The target was a response regulator receiver domain-containing protein from Pricia, with the sequence: MKYDLIYLVDDFDVVNFLHRILLRKLGLEERAKVFTNPEKALEDIQAHGGEDLRILILLDINMPEMSGFEFLEHMMVGTFSQNIDVIIVTSSVSESDMGLAKEYPRFVRDFVTKPLQINRLRDITKSVDGIEKSNLP

The starting design was a 67-residue minibinder: SLRRLTPARKRRLRRYFRRVLESNGVDTSSGALVEEFVRRSPRAARAGRPQQLREIREMLAAVPPDD

This is the structural model for those sequences.
Amino acid sequence: MKYDLIYLVDDFDVVNFLHRILLRKLGLEERAKVFTNPEKALEDIQAHGGEDLRILILLDINMPEMSGFEFLEHMMVGTFSQNIDVIIVTSSVSESDMGLAKEYPRFVRDFVTKPLQINRLRDITKSVDGIEKSNLP
Amino acid sequence: SLRRLTPARKRRLRRYFRRVLESNGVDTSSGALVEEFVRRSPRAARAGRPQQLREIREMLAAVPPDD
Repeated sequence: MKYDLIYLVDDFDVVNFLHRILLRKLGLEERAKVFTNPEKALEDIQAHGGEDLRILILLDINMPEMSGFEFLEHMMVGTFSQNIDVIIVTSSVSESDMGLAKEYPRFVRDFVTKPLQINRLRDITKSVDGIEKSNLP
Repeated sequence: SLRRLTPARKRRLRRYFRRVLESNGVDTSSGALVEEFVRRSPRAARAGRPQQLREIREMLAAVPPDD
């Protein structure tokens, strides 16, 4: 398993719930932390900064008060671990949004449209360096 | 809080969530999970949540209305 913590950051509770259900089907729900408030998500992630953890963030763009791009700006100017990967998950696809996402290559690994598909989530969370512990008796 | 979903809109949301869940291999035969998704949807209709209302409209548009 590639990630120790998986942050689900979307102001729309039903989207976070869908992602939790997909993670449950992959056996990963226990690693999920759900936030409808992106500022609280940033605070929580930063609180783990002294730990050697791999973190995945499923990040919505169109959130009130703090957009997903503003979230990424806070990560760029703040002191955040190098072990954080962001997948942007959004309901609308525009050339400007896709272009803007490429300005955060330190964190952003992919840009996907809603609804997120389980095969895509499986590929994102699959370990590249080894077999997940559940495969070894 | 104010209710924003009519029975017709709820029926369309059930079809949307069932389709999405089943396309991802999630069992919806009991109906309980789909109802939980619908239950969570009215929270998006609360004041100050325009992005959520837009997303609900997109979900509704993704499934045809009843005949």

All structures and binding effects described here were computed, and none was measured.

The site centered on a target helix presenting the hydrophobic side chains of Val14, Phe17, Leu18, Ile21 and Leu22, with Asp13 at one end and Arg24 and Lys25 at the other. The binder's first two helices lay against this surface and reached Pro115 and Ile118. Its third helix covered the target's Phe12, among loops carrying Asp11, Asp60, Ser91 and Lys114. Each variant was made from, and compared with, the best design so far, called the template.

The first variant had valine in place of Ile56, and the computed outcome was flat for binding. Both residues, in the binder's third helix, rested against the target's Phe12. Valine is shorter by one carbon, but it apparently still offered the ring enough hydrophobic surface. The template was retained.

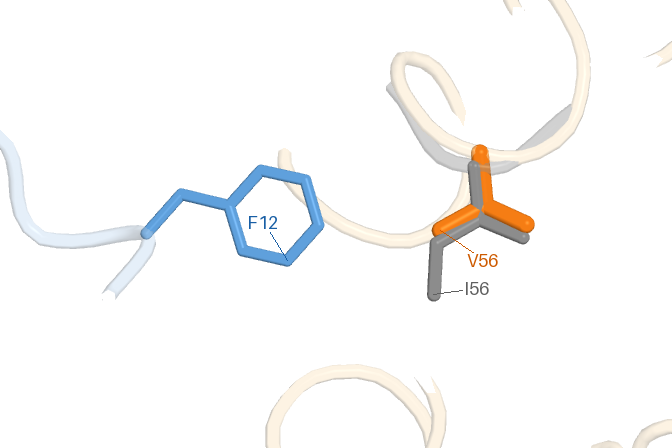
Valine in place of Ile56 beside the target's Phe12, with the old side chain gray, the new one orange and target residues blue. Here and below, any dashes link polar atoms that lie close in one sampled model; the text goes by what most predictions agree on, which may be fewer bonds.

Introducing phenylalanine in place of Arg40, leucine in place of Ala44 and serine in place of Glu58 greatly decreased the predicted affinity, and the variant was discarded. Arg40 had formed a salt bridge with the target's Asp13 and lain against its Val14 and Phe17. Ala44 had touched Phe12, while Glu58 only grazed Ser91. The variant could not be placed reliably on the target. Losing the charge pair or crowding Phe12 might have been responsible, but the mutations were not separated.

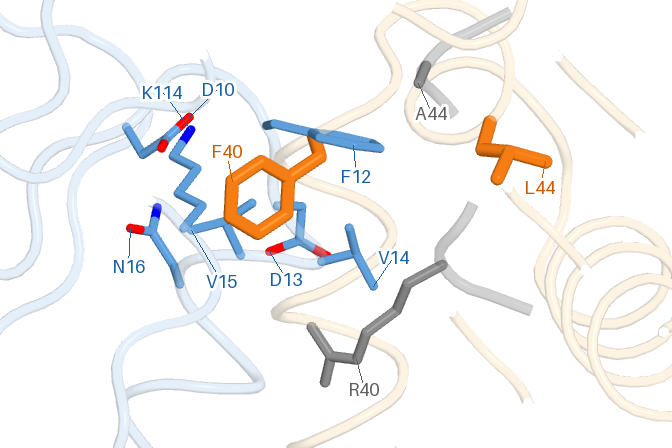
Phenylalanine in place of Arg40 and leucine in place of Ala44, overlaid on the template's pose near the target's Phe12, Asp13 and Val14.

Relative to the template, aspartate in place of Leu33, leucine in place of Phe37 and histidine in place of Gln52 made the modelled interaction stronger. In the second helix, Asp33 gave up contact with the target's Phe17, stayed against Ile21 and gained a salt bridge with Arg24. Leu37 covered the same target residues as the larger phenylalanine: Val14, Phe17, Leu18 and Ile21. His52 preserved the glutamine's hydrogen bonding to Asp11 and its contact with Phe12.

The binder's Leu21 also settled against the target's Leu18 and Ile21, perhaps using room freed at position 37. No single mutation could be credited, and all three entered the new template.

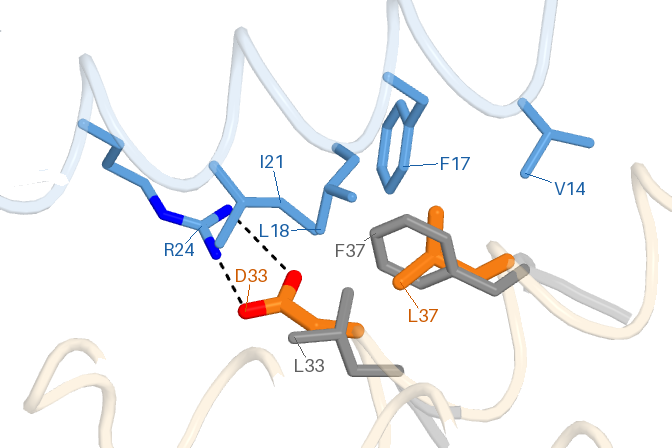
Leucine in place of Phe37 and aspartate in place of Leu33, with the target's Val14, Phe17, Leu18, Ile21 and Arg24.

The binder was next altered by leucine in place of Glu55. Its predicted grip was thereby greatly loosened, and glutamate was kept. Glu55 had lain against the target's Phe12, Ser91 and Lys114, forming a salt bridge with the lysine despite the like charges of Asp10 and Asp60 nearby. With leucine, the model found no dependable binding position. A purely hydrophobic side chain probably suited this polar pocket poorly and left Lys114 without its partner.

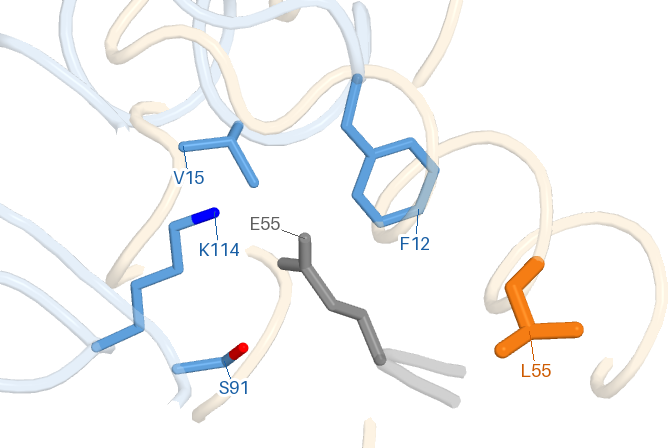
Leucine in place of Glu55, overlaid on the template's pose near the target's Phe12, Val15, Ser91 and Lys114.

Of the template and a variant with leucine in place of Tyr16, lysine in place of Arg43 and leucine in place of Ile56, the better predicted binder was the template. Leu56 still met the target's Phe12, but Lys43 did not maintain the arginine's salt bridge with Asp13. Position 16 lost its faint contact with the target's Pro115, and the binder's Val20 also left that proline as Met59 moved against it. The cost could not be assigned to one mutation.

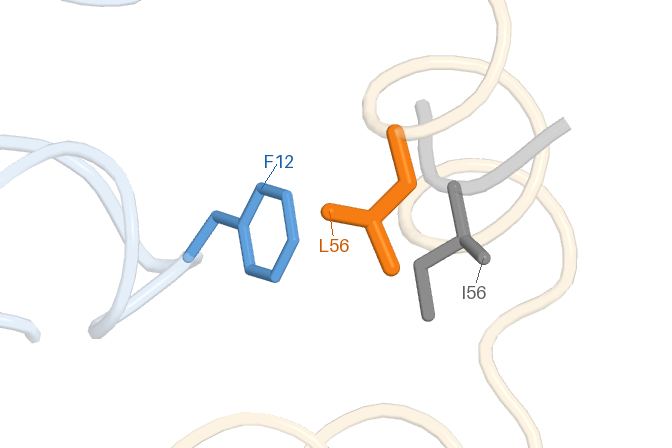
Leucine in place of Ile56, with the target's Phe12.

With arginine in place of Tyr16 as the only change, the computed outcome was strongly negative for binding. The tyrosine had only brushed the target's Pro115, and arginine made no lasting contact. However, the binder's Val20 again lost Pro115, and its Leu21 lost the target's Leu18. Since both replacements of Tyr16 were accompanied by the Val20 shift, the ring may have helped to seat the first helix. Tyrosine stayed.

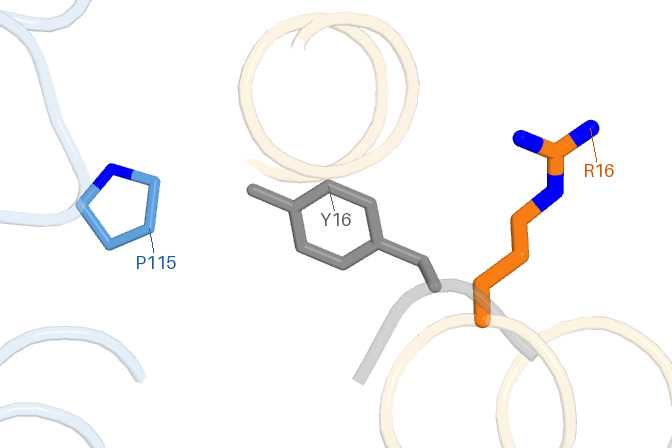
Arginine in place of Tyr16, with the target's Pro115.

Introducing histidine in place of Arg9 increased the predicted affinity, and this variant became the template. Neither residue, early in the first helix, made consistent contact with the target. The only change at the interface was the loss of the salt bridge between the binder's Arg43 and the target's Asp13, so the contacts did not explain the gain.

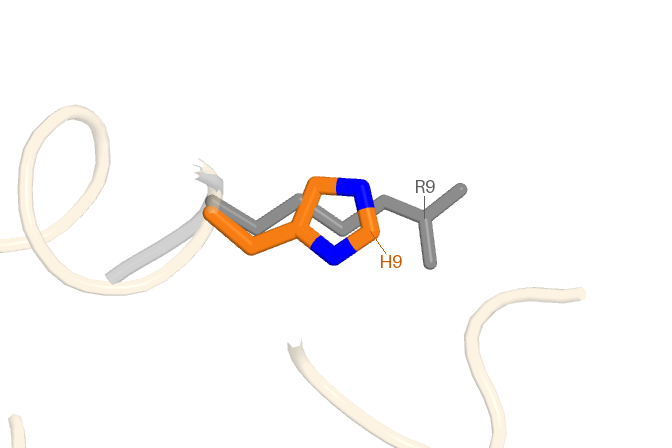
Histidine in place of Arg9, with no target residue close enough to be drawn.

Relative to that template, alanine in place of Pro42 made the modelled interaction stronger, and the mutation was carried forward. Position 42 had no sustained target contact in either form. Elsewhere, the binder's His52 recovered a hydrogen bond to the backbone of the target's Asp11, while Arg49 moved off the target's Pro64. Alanine supplies the backbone amide hydrogen that proline lacks, so it may have acted indirectly by regularizing the second helix.

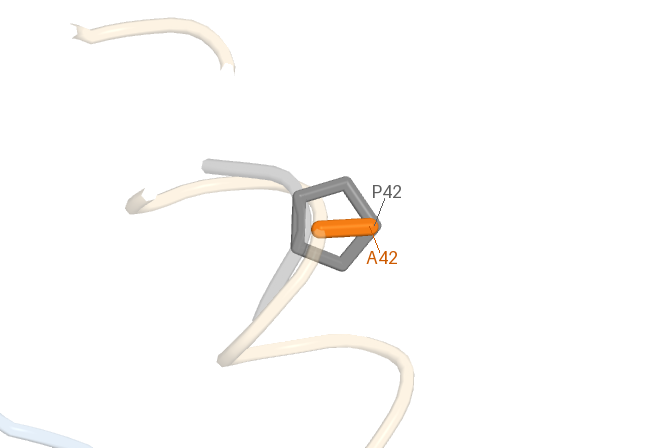
Alanine in place of Pro42, with no target residue close enough to be drawn.

The binder was then altered by glutamate in place of Gly25. Its predicted grip stayed about as it was, and glycine was retained. This loop position still hydrogen-bonded through its backbone to the target's Lys25, and the new side chain formed a salt bridge with Arg122. Meanwhile, the binder's Arg49 lost its bridge to the target's Asp11. The changes may have offset each other, or both may have been worth little, as is common for salt bridges exposed to water.

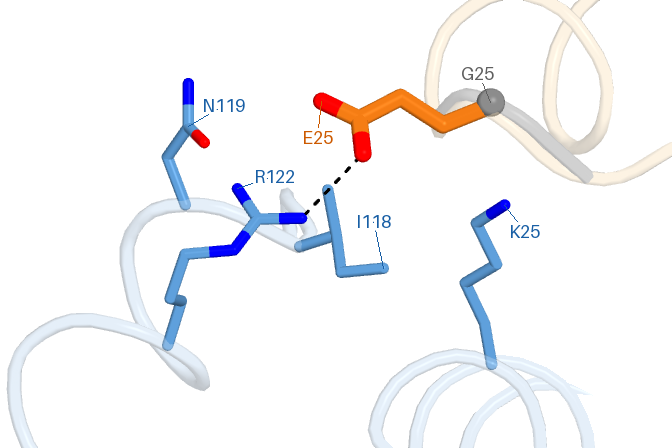
Glutamate in place of Gly25, with the target's Lys25, Ile118, Asn119 and Arg122.

Between the template and a variant with tyrosine in place of Leu21, histidine in place of Val26 and glycine in place of Glu36, the predictions favored the template. Tyr21 kept the target's Leu18 and Ile21 and extended to Leu22 and Lys25. However, His26 lost the valine's hold on Ile21 and Lys25, and Gly36 scarcely reached the target's Phe17. The binder's Asn24 also lost its contacts with Leu22 and Ile118, including a hydrogen bond to the latter's backbone, which Val20 now engaged instead. The bulky tyrosine may have forced this rearrangement, although it was not tested alone.

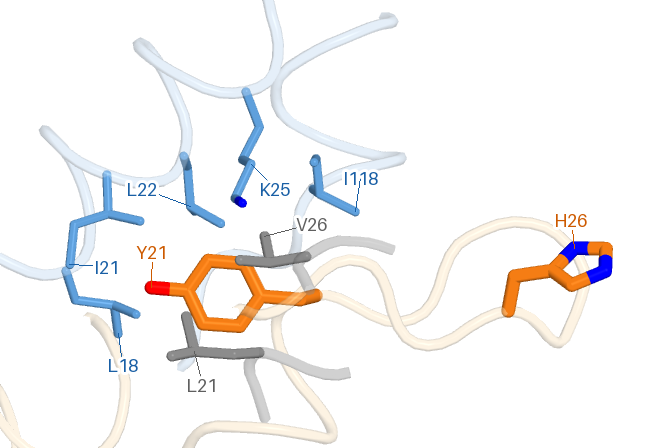
Tyrosine in place of Leu21 and histidine in place of Val26, with the target's Leu18, Ile21, Leu22, Lys25 and Ile118.

For glutamine in place of Arg40, proline in place of Ala44 and aspartate in place of Glu55, the computed outcome was strongly negative for binding, and none was adopted. Gln40 stayed against the target's Phe17 but lost the salt bridge with Asp13. Pro44, a residue that tends to disrupt helices, no longer touched Phe12. Asp55 still paired with Lys114 and gained a hydrogen bond to Ser91. Preserving that charge pair was therefore not sufficient when these other changes came with it.

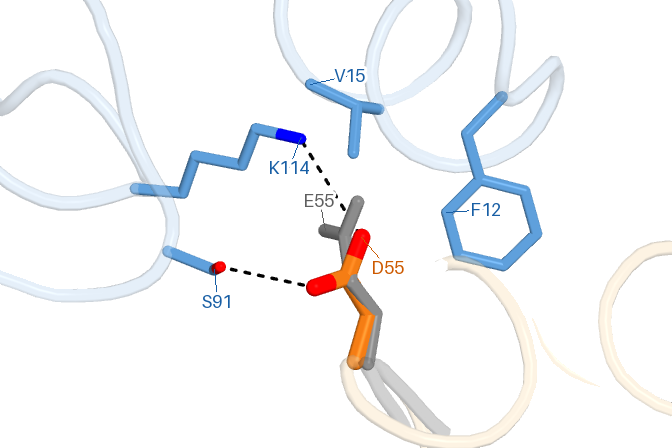
Aspartate in place of Glu55, with the target's Phe12, Val15, Ser91 and Lys114.

Introducing glutamine in place of Leu21, lysine in place of Arg49 and aspartate in place of Met59 left the predicted affinity essentially unchanged, and the template stood. Gln21 kept the target's Ile21 but lost Leu18, Lys49 dropped the salt bridge with Asp11, and Asp59 left Phe12. Some compensation may have come from the binder's Phe17 reaching the target's Leu18, and from Asp33 reaching the target's Phe17.

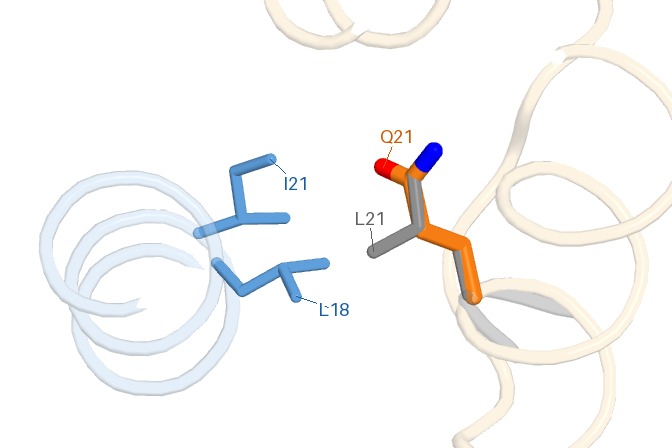
Glutamine in place of Leu21, with the target's Leu18 and Ile21.

Relative to the template, arginine in place of Glu36 made the modelled interaction neither stronger nor weaker, and it was not kept. Both side chains lay against the target's Phe17, which suggested that their carbon stems mattered more than their opposite charges. The bridge from the binder's Arg49 to the target's Asp11 again disappeared without evident cost.

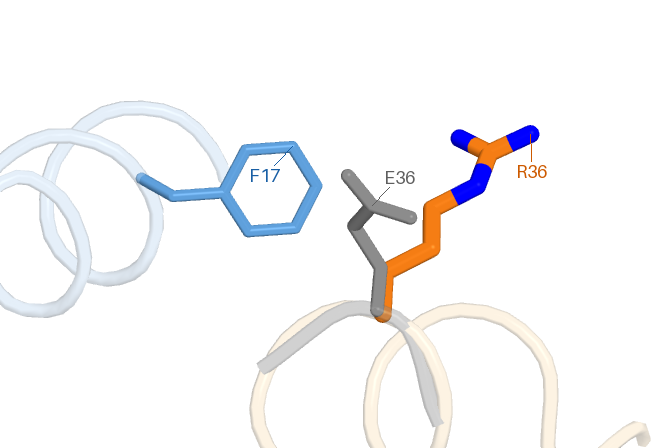
Arginine in place of Glu36, with the target's Phe17.

The same position was then altered by phenylalanine in place of Glu36. The predicted grip remained much the same, so glutamate stayed. The new ring also met the target's Phe17. The binder's Arg40 moved away from the like-charged Arg20 of the target, and Arg49 lost its salt bridge. Acidic, basic and aromatic residues thus served about equally at position 36, as might be expected at the rim of an interface.

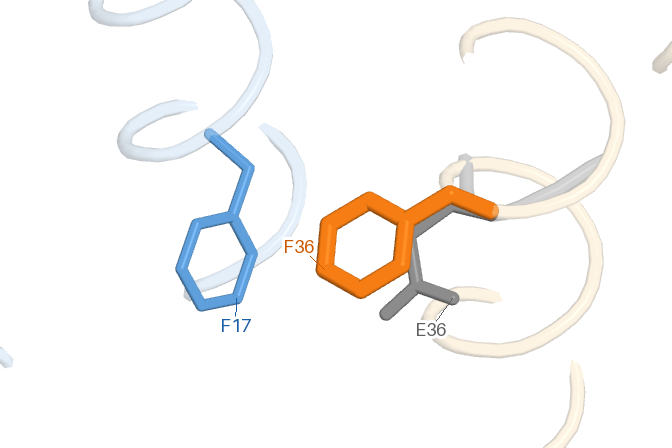
Phenylalanine in place of Glu36, with the target's Phe17.

Of the template and a variant with leucine in place of Val20, arginine in place of Leu21 and aspartate in place of Ser41, the better predicted binder was the template, by a wide margin. Val20 had fitted against the target's Leu18 and Pro115, Leu21 had covered Leu18 and Ile21, and Ser41 had just reached Val14. The variant's position on the target was uncertain. Added bulk and charge along this hydrophobic surface were plausible causes, but their shares were unknown.

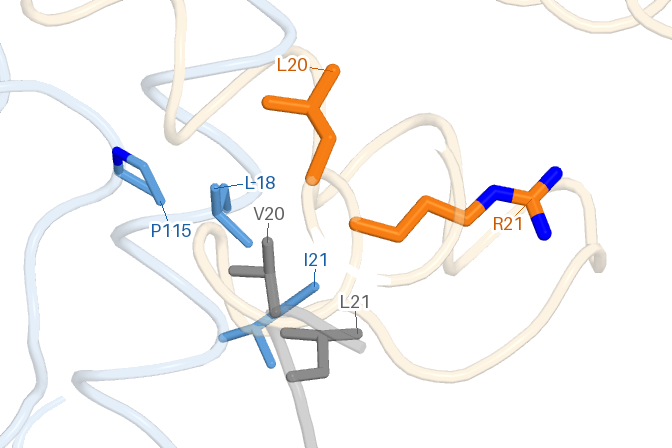
Leucine in place of Val20 and arginine in place of Leu21, overlaid on the template's pose near the target's Leu18, Ile21 and Pro115.

With arginine in place of Gln51, the computed outcome was flat for binding, and the template was unchanged. The glutamine, in the third helix, had only skimmed the target's Asn62 and Pro64. Arginine formed salt bridges with Asp11 and Asp60, lay against Asn62 and hydrogen-bonded to its backbone. The cost of stripping water from these charges and immobilizing a long side chain may have cancelled the benefit.

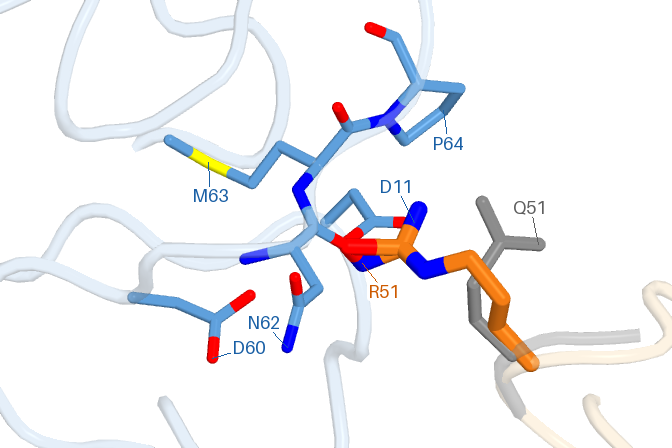
Arginine in place of Gln51, with the target's Asp11, Asp60, Asn62 and Pro64.

Introducing methionine in place of Gly25 left the predicted affinity about the same, and glycine remained. The backbone hydrogen bond to the target's Lys25 persisted, the side chain added no contact, and the binder's Arg49 once more let go of Asp11. Like the glutamate variant, this suggested that position 25 contributed mainly through its backbone.

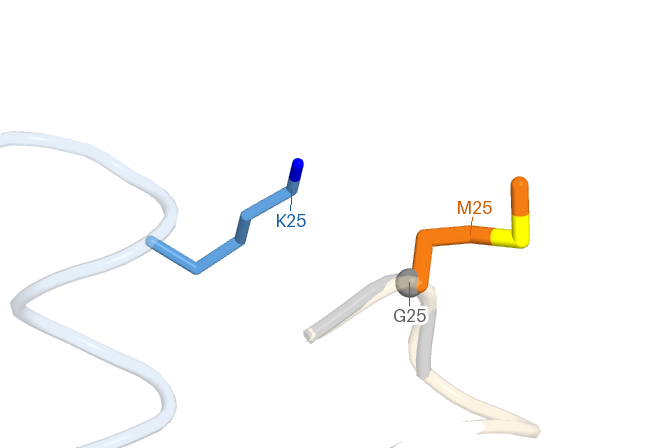
Methionine in place of Gly25, with the target's Lys25.

Relative to the template, serine in place of Asp33, methionine in place of Leu37 and serine in place of Glu58 made the modelled interaction neither stronger nor weaker, and none was retained. Ser33 lost the salt bridge with the target's Arg24 and made only slight contact with its Phe17 and Ile21. Met37 still covered the target's Val14, Phe17 and Leu18, though not Ile21, and Ser58 lost a marginal contact with Ser91. The Arg24 bridge thus appeared dispensable in this combination.

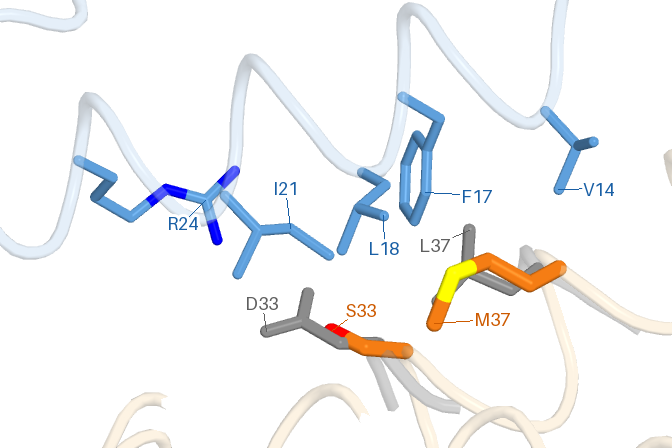
Methionine in place of Leu37 and serine in place of Asp33, with the target's Val14, Phe17, Leu18, Ile21 and Arg24.

The best design overall carried His9, Asp33, Leu37, Ala42 and His52. It was predicted to bind far better than the starting design, with a confidently modelled interface, and its sequence was: SLRRLTPAHKRRLRRYFRRVLESNGVDTSSGADVEELVRRSARAARAGRPQHLREIREMLAAVPPDD

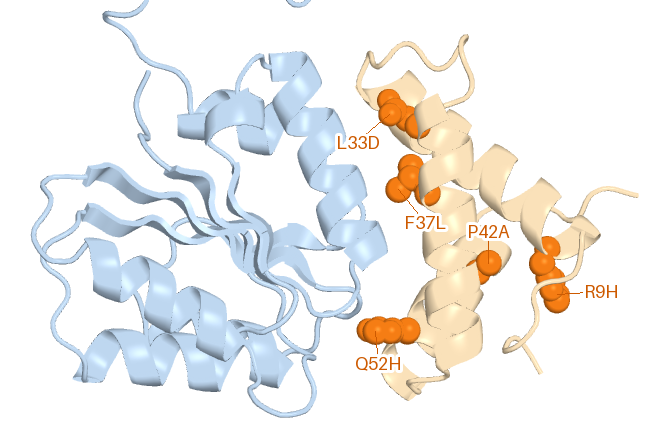
The final complex, with the target pale blue, the binder pale orange and side chains that differ from the start shown as orange spheres.

The predictions favored a binder that covered the target's hydrophobic helix with moderately sized nonpolar side chains, notably Val20, Val26 and leucine or methionine at 37. Tyr16 appeared to support this arrangement, and Asn24 bonded to the backbone of the target's Ile118. Around the target's Phe12, they favored a small Ala44, isoleucine or valine at 56, and His52 hydrogen-bonded to Asp11. The charge pairs most worth preserving were Glu55 with the target's Lys114 and, less certainly because it was never changed alone, Arg40 with Asp13. Away from the interface, histidine at 9 and alanine at 42 were preferred.

The predictions disfavored leucine at 55 and arginine at 16, as well as combinations that replaced Arg40 and Ala44 or put bulkier residues at 20 and 21. Binder positions 25, 36 and 51 tolerated change, but extra salt bridges at 25 and 51 brought no predicted gain.